Scientist: The target is thioredoxin-disulfide reductase: MQTRYSETAPDRAELDALGGPVLVEFGTNWCGFCRAAQAPLAQAYADHPEVRHVKVEDGPGRRLGRSFGVKLWPTLVFMRDGKELARVVRPVDAGEIADGFARIDPPAA

The starting nanobody is: QLQLVESGGGLVQAGGSMRLSCAASRNIIDYIMGWHRQAPGKQRELVAKIFRTVTSYADSVKGRFTISRDNTKNTVYLQMNSLKVEDTAVYYCAAIRIAGAPEYWGQGTQVTVSS

In silico complex, binder last:
């Protein structure tokens, strides 16, 4: 799990080319809602340690966030094999985040 | 630490071809590999990049340059055809993790295209 939003981001096509489950998190390091979301995110993430975390800064002119239509921070996009399967905006608890993880990284049979 | 070593640069006549190589010290499957160039007095610019099967090129080189990689050799190539004097620059190999820092850069290799 990454702790800081990266100022650099992959192109959308590069992100879509990642195999398996990916969590894409959009926000900023100074955003209050982003900071508030980190503890519930860490709690839910503990059950899904193999999910790849792409934590990127968003803002005006940021192409990746624009390609997902991100409007509020943080936004958690749950992807698998290049497809968005769920999205959580400004999460309030670990349960809604865990539901997102379950869609892209379901429990083994 | 990922180390990148460029090779293959040198002097070439306009209209000629040249192939650059970038050898990585370890597995590059999870890196966006790229070639950048910097001409004297200019800012460094992206020339080409590759991640898995996804490639991207600067408009100024489309149709003339081809980026490729050999994951078994941890090596990325830039095939440069139909070279022009304006392609003269130091070419740098770069590796950027798709999911975070750090970035790695090679030392650069000079490409000089003479008319």
């Amino acid at each position: 799990m990454q702790t800081r939003y990266s100022e650099t981001a992959p192109d959308r096509a590069e992100l879509d080319a990642l195999g398996g489950p990916v969590l894409v998190e959009f926000g900023t390091n100074w955003c209050g809602f982003c900071r508030a979301a980190q503890a519930p995110l860490a709690q839910a993430y503990a059950d899904h340690p193999e999910v790849r975390h792409v934590k990127v800064e968003d803002g005006p002119g940021r192409r990746l966030g624009r390609s997902f239509g991100v409007k509020l921070w943080p936004t958690l996009v749950f992807m698998r094999d290049g497809k968005e399967l769920a999205r959580v905006v400004r999460p309030v608890d670990a349960g809604e985040i865990a539901d997102g993880f379950a869609r892209i990284d379901p429990p083994a049979a | 630490q990922l180390q990148l070593v460029e090779s293959g640069g040198g002097l070439v006549q306009a209209g000629g071809s040249m192939r650059l190589s970038c050898a990585a010290s370890r597995n590059i499957i999870d890196y966006i590999m790229g070639w950048h160039r910097q001409a004297p007095g200019k800012q460094r610019e992206l020339v080409a990049k590759i991640f898995r099967t996804v490639t991207s090129y600067a408009d100024s080189v489309k149709g003339r340059f081809t980026i490729s990689r050999d994951n078994t050799k941890n090596t990325v190539y830039l095939q440069m055809n139909s070279l022009k004097v304006e392609d003269t620059a130091v070419y740098y190999c770069a590796a950027i993790r798709i999911a975070g820092a750090p970035e790695y850069w090679g030392q650069g290799t000079q490409v000089t295209v003479s008319s």

Colleague: All the structures and binding outcomes here are computed predictions, not measurements.

Scientist: Numbering sequentially along each chain, take the binder changes I32W and K49H. Keep or toss, by predicted binding?

Colleague: Toss; predicted binding is far worse. Binder I32 in CDR1 rests against target E14, while binder K49 in CDR2 forms salt bridges with target D11 and E14. The mutant has no reliable pose. A mostly neutral histidine probably gives up that charge pairing, and tryptophan may crowd the site, but their effects can't be separated.

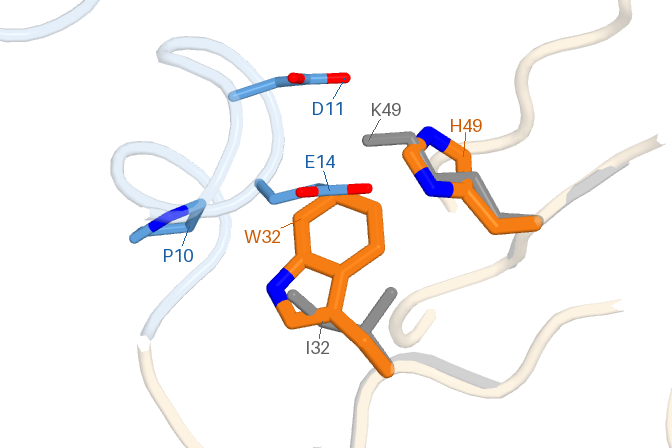
Binder changes I32W and K49H overlaid on the earlier pose, with old side chains gray, new ones orange, and target P10, D11 and E14 blue. Throughout, dashed lines are the polar contacts of just the one model drawn; the description keeps to bonds found in a majority of the models.

Scientist: Is the S56E mutant expected to bind less or more avidly than the current lead?

Colleague: Far less avidly, as modelled. Binder S56 in CDR2 has no lasting contact with the target, yet with glutamate there the nanobody can't be placed confidently. Repulsion from nearby target D11 is a plausible cause.

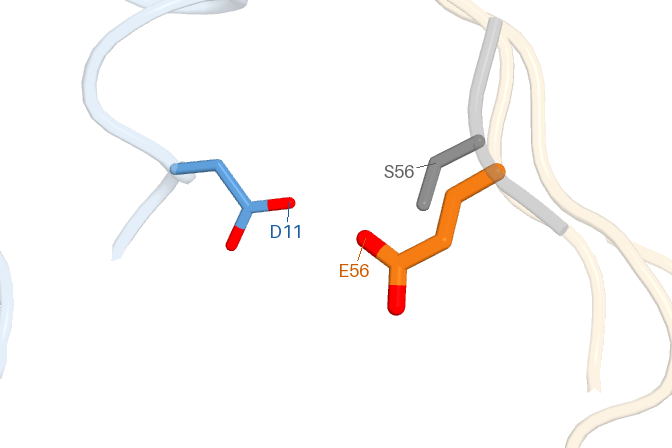
Binder change S56E, shown with target D11.

Scientist: What does D30R do to the predicted affinity?

Colleague: Lowers it sharply. Binder D30 in CDR1 makes a salt bridge with target R52. Arginine would set one positive charge against another, which may be why no convincing complex emerges.

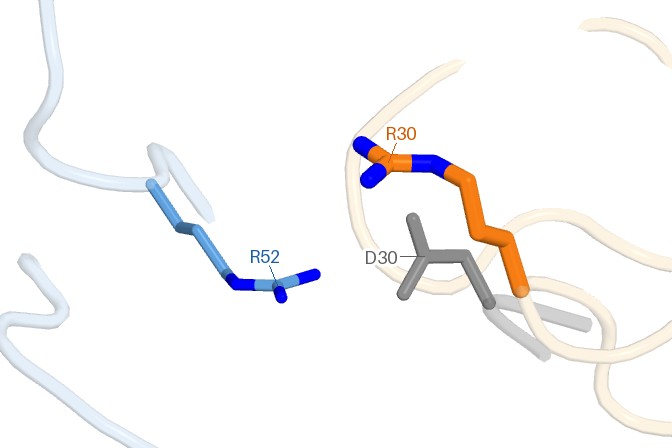
Binder change D30R, shown with target R52.

Scientist: I32R with F51R: keep or toss, going by the predictions?

Colleague: Toss; computed binding worsens greatly. Binder F51 in CDR2 lies against target E14, A17 and L18, and binder I32 touches the same glutamate. The mutant's pose is uncertain. Arginines might seem suited to an acidic neighbour, but this patch appears to favor nonpolar packing, which the carbon stem of a glutamate can also support.

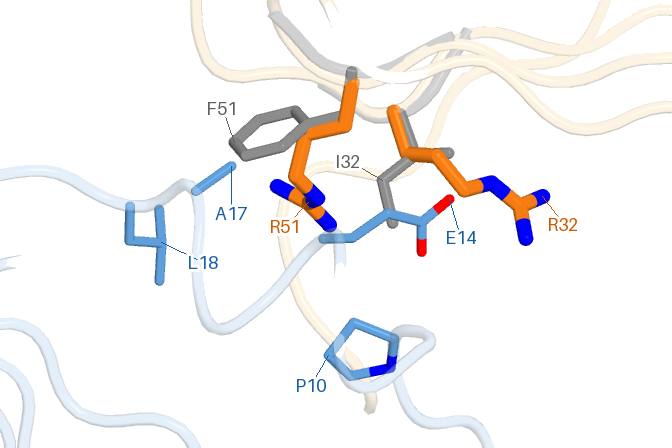
Binder changes I32R and F51R on the earlier pose, with target P10, E14, A17 and L18.

Scientist: Would R52G with I98W be predicted to bind less or more avidly?

Colleague: Much less avidly, with no dependable pose. Glycine removes the like-charge encounter between binder R52 in CDR2 and target R52, but it could also loosen the loop. Binder I98 in CDR3 fits against target P10, E14 and L18, where tryptophan may be too large. Either change could be responsible.

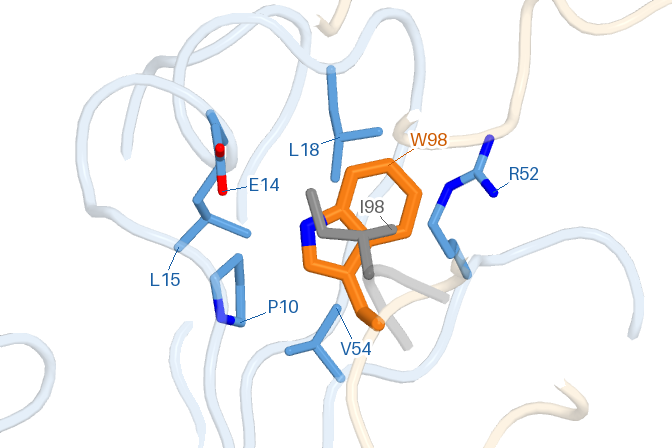
Binder change I98W, with target P10, E14, L15, L18, R52 and V54.

Scientist: How does D30S affect the modelled affinity?

Colleague: It falls steeply, and the binder finds no clear position. Serine is neutral and can't replace the salt bridge from binder D30 to target R52. This suggests that losing the attraction is costly even when no repulsion is added.

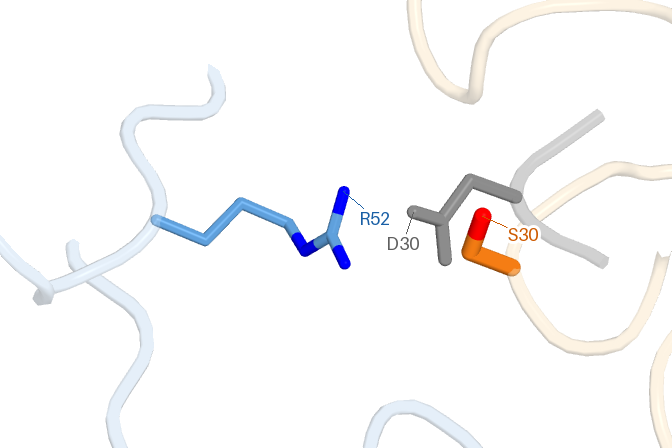
Binder change D30S, shown with target R52.

Scientist: D30E: keep or toss, for predicted binding?

Colleague: Either; predicted binding is about the same. Binder E30 preserves the salt bridge with target R52, so the negative charge seems to matter more than the length of the side chain. The current lead stays as it is, with D30.

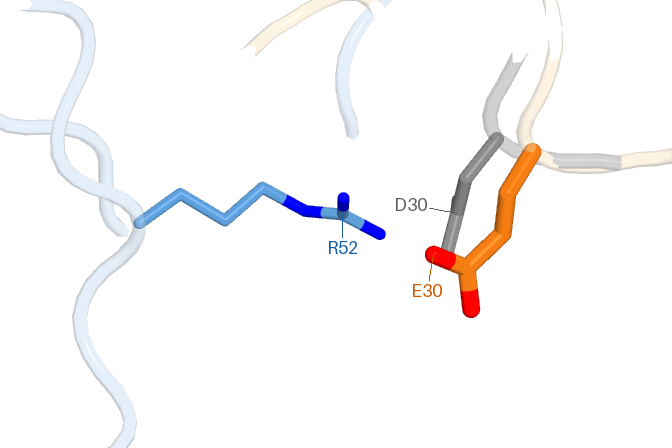
Binder change D30E, shown with target R52.

Scientist: Should we expect I32D with V54I to bind less or more avidly than the current lead?

Colleague: Less avidly, by the prediction, and without a trustworthy pose. Aspartate puts a negative charge where binder I32 meets target E14, which probably repels it. Binder V54 in CDR2 sits against target A13, and the larger isoleucine may fit poorly there, though neither change is seen alone.

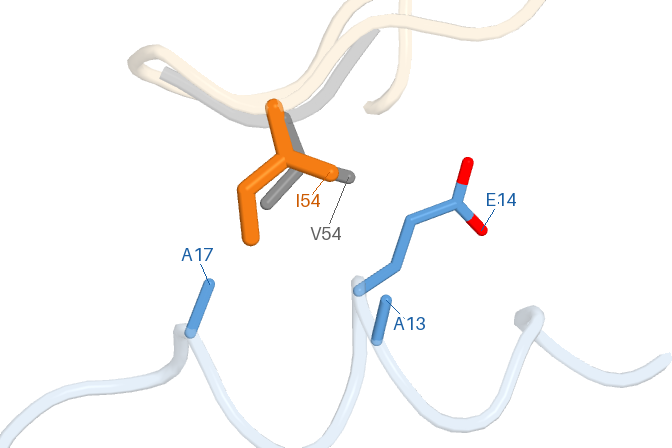
Binder change V54I on the earlier pose, with target A13, E14 and A17.

Scientist: What do I32H and F51Y together do to the computed affinity?

Colleague: Lower it greatly, leaving the binding arrangement unresolved. Both bring polar groups into the packing around target E14, A17 and L18. Tyrosine keeps the ring of binder F51, but burying its hydroxyl, or the histidine, without a hydrogen-bond partner could be costly.

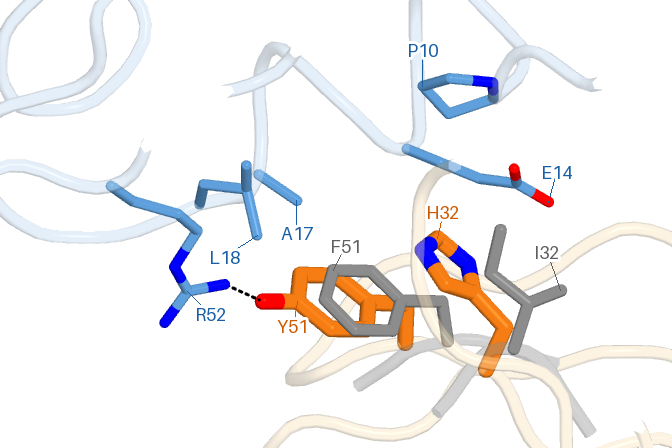
Binder changes I32H and F51Y, with target P10, E14, A17, L18 and R52.

Scientist: K49Y plus V54N: do the predictions say keep or toss?

Colleague: Toss; modelled binding is much weaker, and no pose stands out. Tyrosine lacks the charge that binder K49 offers target D11 and E14. Asparagine puts a polar amide where binder V54 meets the methyl group of target A13. Both could contribute.

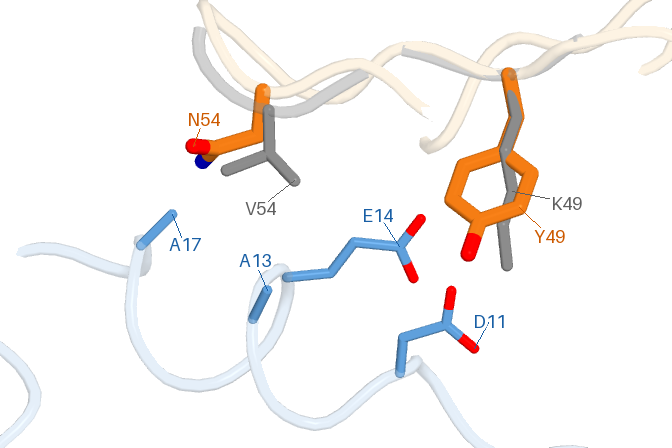
Binder changes K49Y and V54N on the earlier pose, with target D11, A13, E14 and A17.

Scientist: Is the F51K and R52Y mutant predicted to bind less or more avidly?

Colleague: Less avidly, and its placement is doubtful. Tyrosine takes a positive charge away from the vicinity of target R52, while lysine replaces the binder ring covering target E14, A17 and L18. The lost packing may outweigh any relief from repulsion.

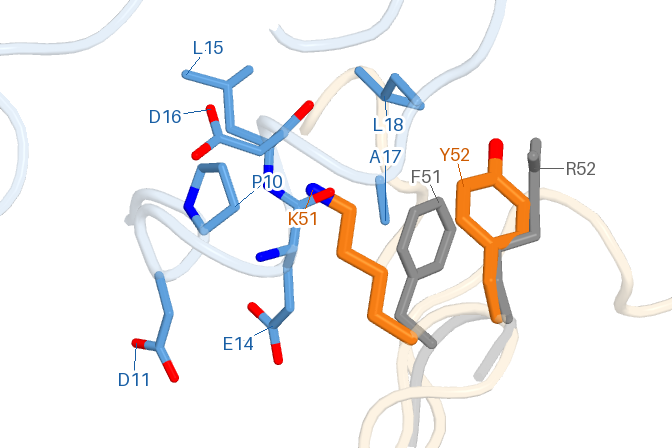
Binder changes F51K and R52Y on the earlier pose, with target residues including E14, A17 and L18.

Scientist: What does R97G do to the expected affinity?

Colleague: Raises it, so this mutant becomes the current lead. Neither arginine nor glycine at binder position 97 in CDR3 touches the target steadily. Elsewhere, binder R52 now rests on target A17, and the backbone of binder A99 hydrogen-bonds to target S6. The effect looks indirect: glycine may let the loop settle differently.

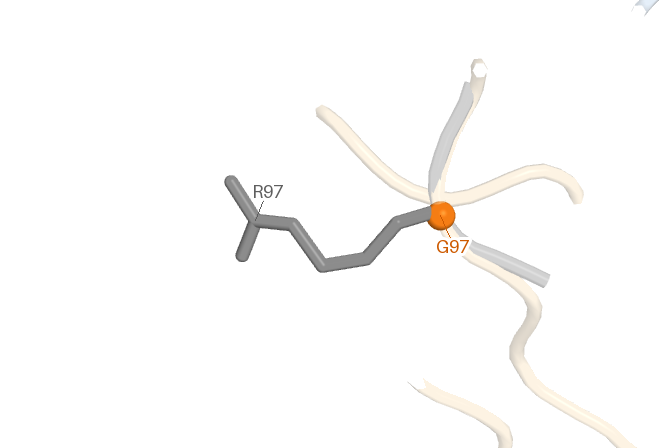
Binder change R97G, with no target residue near enough to draw.

Scientist: I32H with R52M: keep or toss, on computed binding?

Colleague: Toss; computed binding falls far below the current lead's, with no credible pose. Although binder R52 lies near the like-charged target R52, it also leans on target A17 and hydrogen-bonds to its backbone. Methionine's side chain can't donate that bond. Histidine may also disturb the contact of binder I32 with target E14, so the cause stays open.

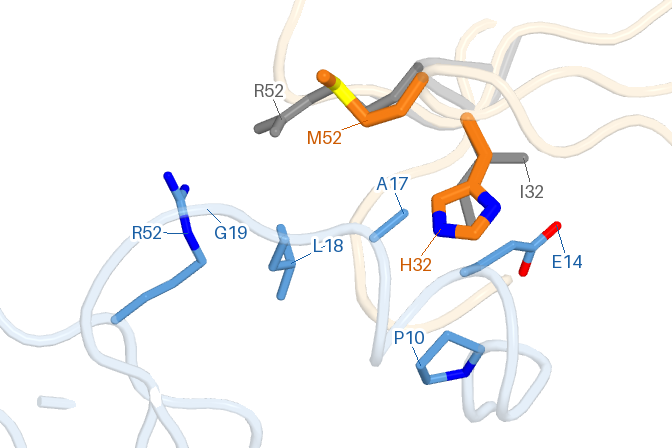
Binder changes I32H and R52M on the earlier pose, with target residues including E14, A17 and R52.

Scientist: Would I32P with F51L bind less or more avidly, as modelled?

Colleague: Far less avidly in the prediction, which yields no settled complex. Proline could distort the binder backbone beside target E14. Leucine remains hydrophobic but lacks the broad, flat face that binder F51 presents to target E14, A17 and L18. Being nonpolar is apparently not enough for this pair.

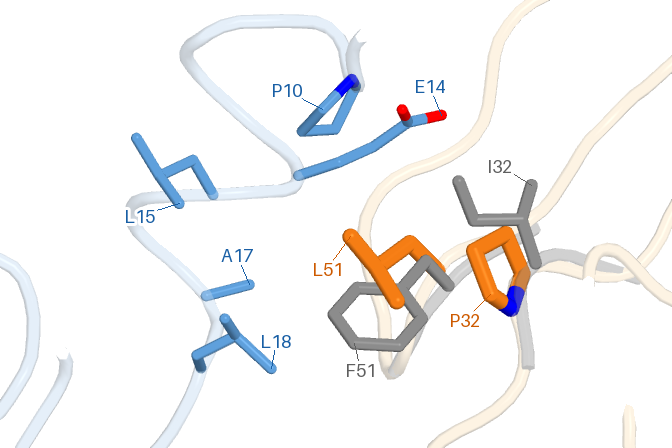
Binder changes I32P and F51L on the earlier pose, with target P10, E14, L15, A17 and L18.

Scientist: What happens to predicted affinity with I29D and A99S?

Colleague: It rises, and both changes join R97G in the current lead. Binder position 29 in CDR1 has no stable contact before or after. In CDR3, the backbone at position 99 trades its hydrogen bond to target S6 for bonds to target T8 and the backbone of target A9. The backbone of binder A101 also bonds to target T8. Meanwhile, binder R52 loses its packing against target A17, as does binder I98 against target E14. The new backbone bonds may explain the gain, but neither change can be credited alone.

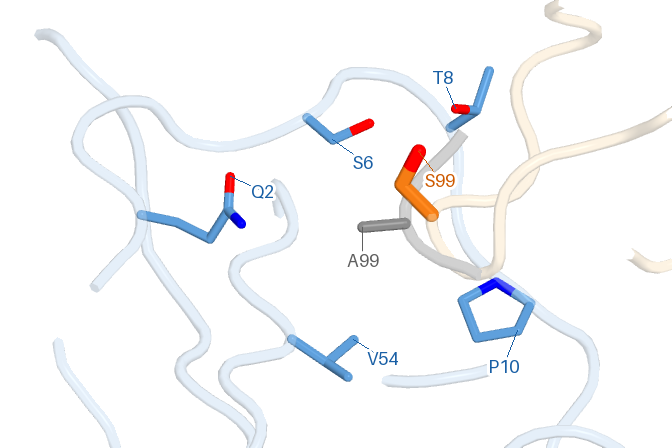
Binder change A99S, with target Q2, S6, T8, P10 and V54.

Scientist: F51W with I98L: keep or toss, by modelled binding?

Colleague: Toss; it is predicted to be much worse, and the binder's position becomes unclear. Tryptophan enlarges the ring facing target E14, A17 and L18. Leucine moves the branch point of binder I98, which nestles against target P10 and L18. Both changes are chemically mild, so shape probably matters at one site or both.

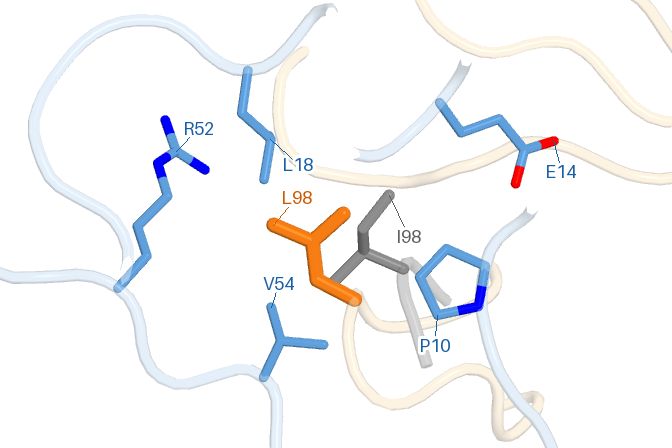
Binder change I98L, with target P10, E14, L18, R52 and V54.

Scientist: Is I98Y alone expected to bind less or more avidly than the current lead?

Colleague: Far less avidly, the prediction says. Binder Y98 keeps the contact with target L18 and gains packing and a hydrogen bond with target R52, but it loses target P10. A compact isoleucine seems to fit better than a long aromatic group, even one that adds a hydrogen bond.

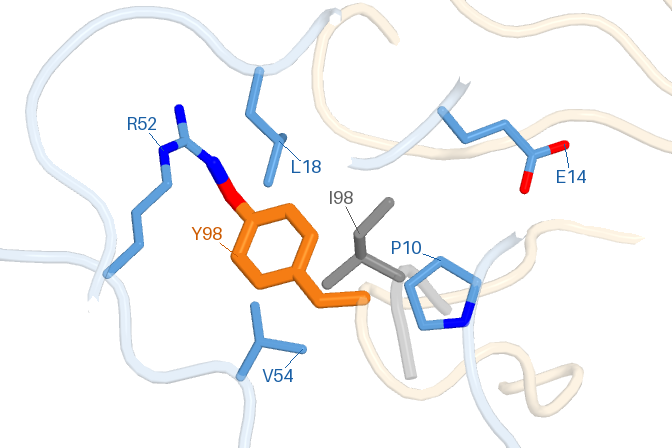
Binder change I98Y, with target P10, E14, L18, R52 and V54.

Scientist: What do R52K and S99L do to the computed affinity?

Colleague: Raise it, and both enter the current lead. Binder R52 hydrogen-bonds to the backbone of target A17 and L18 but sits close to target R52. Binder K52 instead rests against target A17, without those bonds or that like-charge encounter. Binder L99 exchanges the backbone bonds to target T8 and A9 for one to target S6, and packs against that serine too. Binder A101 loses its bond to target T8, and binder K49 loses packing against target E14 while keeping its salt bridges. Reduced repulsion, new packing or both may outweigh these losses.

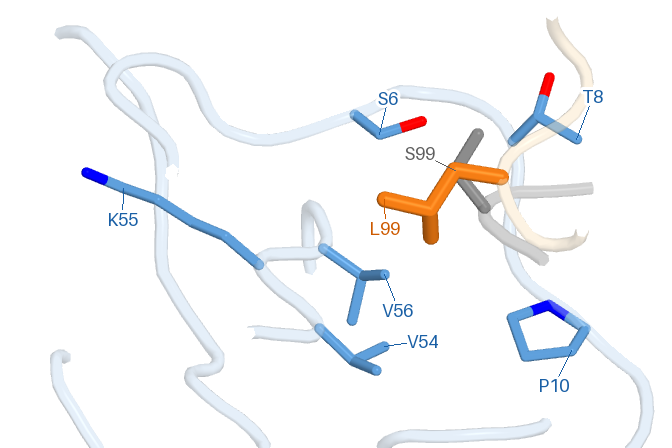
Binder change S99L, with target S6, T8, P10, V54, K55 and V56.

Scientist: Binder V54L: keep or toss, on predicted binding?

Colleague: Toss; predicted binding worsens greatly. Binder V54 touches target A13, and leucine keeps that contact while also reaching target E14. The contacts don't explain the drop, though the longer side chain might crowd its neighbours.

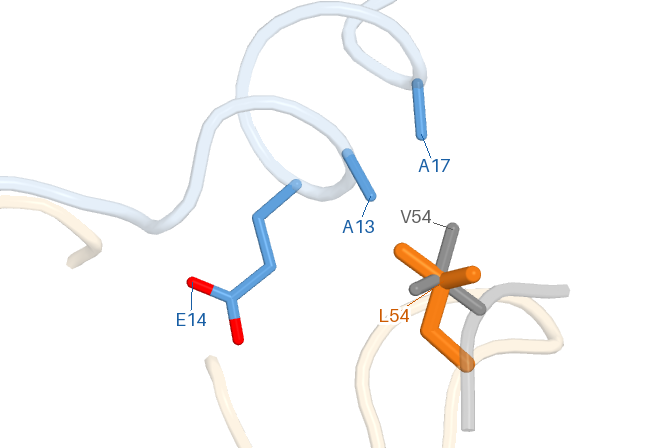
Binder change V54L, with target A13, E14 and A17.

Scientist: Which design comes out best overall?

Colleague: The one carrying I29D, R52K, R97G and A99L, with position 99 passing through serine on the way. It is predicted to bind far better than the starting nanobody, although confidence in its interface is only moderate.

Its sequence is: QLQLVESGGGLVQAGGSMRLSCAASRNIDDYIMGWHRQAPGKQRELVAKIFKTVTSYADSVKGRFTISRDNTKNTVYLQMNSLKVEDTAVYYCAAIGILGAPEYWGQGTQVTVSS

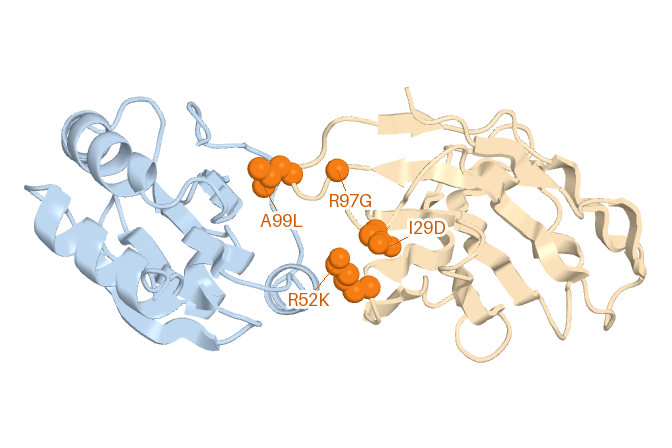
The whole final complex, with the target pale blue, the binder pale orange and side chains that differ from the start as orange spheres.

Scientist: So what does this target want from a binder?

Colleague: The predictions favor matched charges around a closely fitted nonpolar patch. Binder position 30 should be acidic, either aspartate or glutamate, to pair with target R52, and binder K49 supplies the positive charge for target D11 and E14. For packing, they favor binder I32 against target E14, binder F51 across target E14, A17 and L18, a small valine at binder position 54 against target A13, and binder I98 against target L18. The evidence for binder positions 32, 49 and 51 is less direct, since it comes only from paired changes.

They also favor glycine at binder position 97, and the combination of binder K52 beside target A17 with binder L99 beside target S6. Binder D29 is carried along without a demonstrated role of its own.

On the binder, the predictions argue against removing or reversing the charge at 30, putting glutamate at 56, bringing polar or charged groups into the 32 and 51 pair, and enlarging 54 or 98, even when the larger side chain makes a new contact.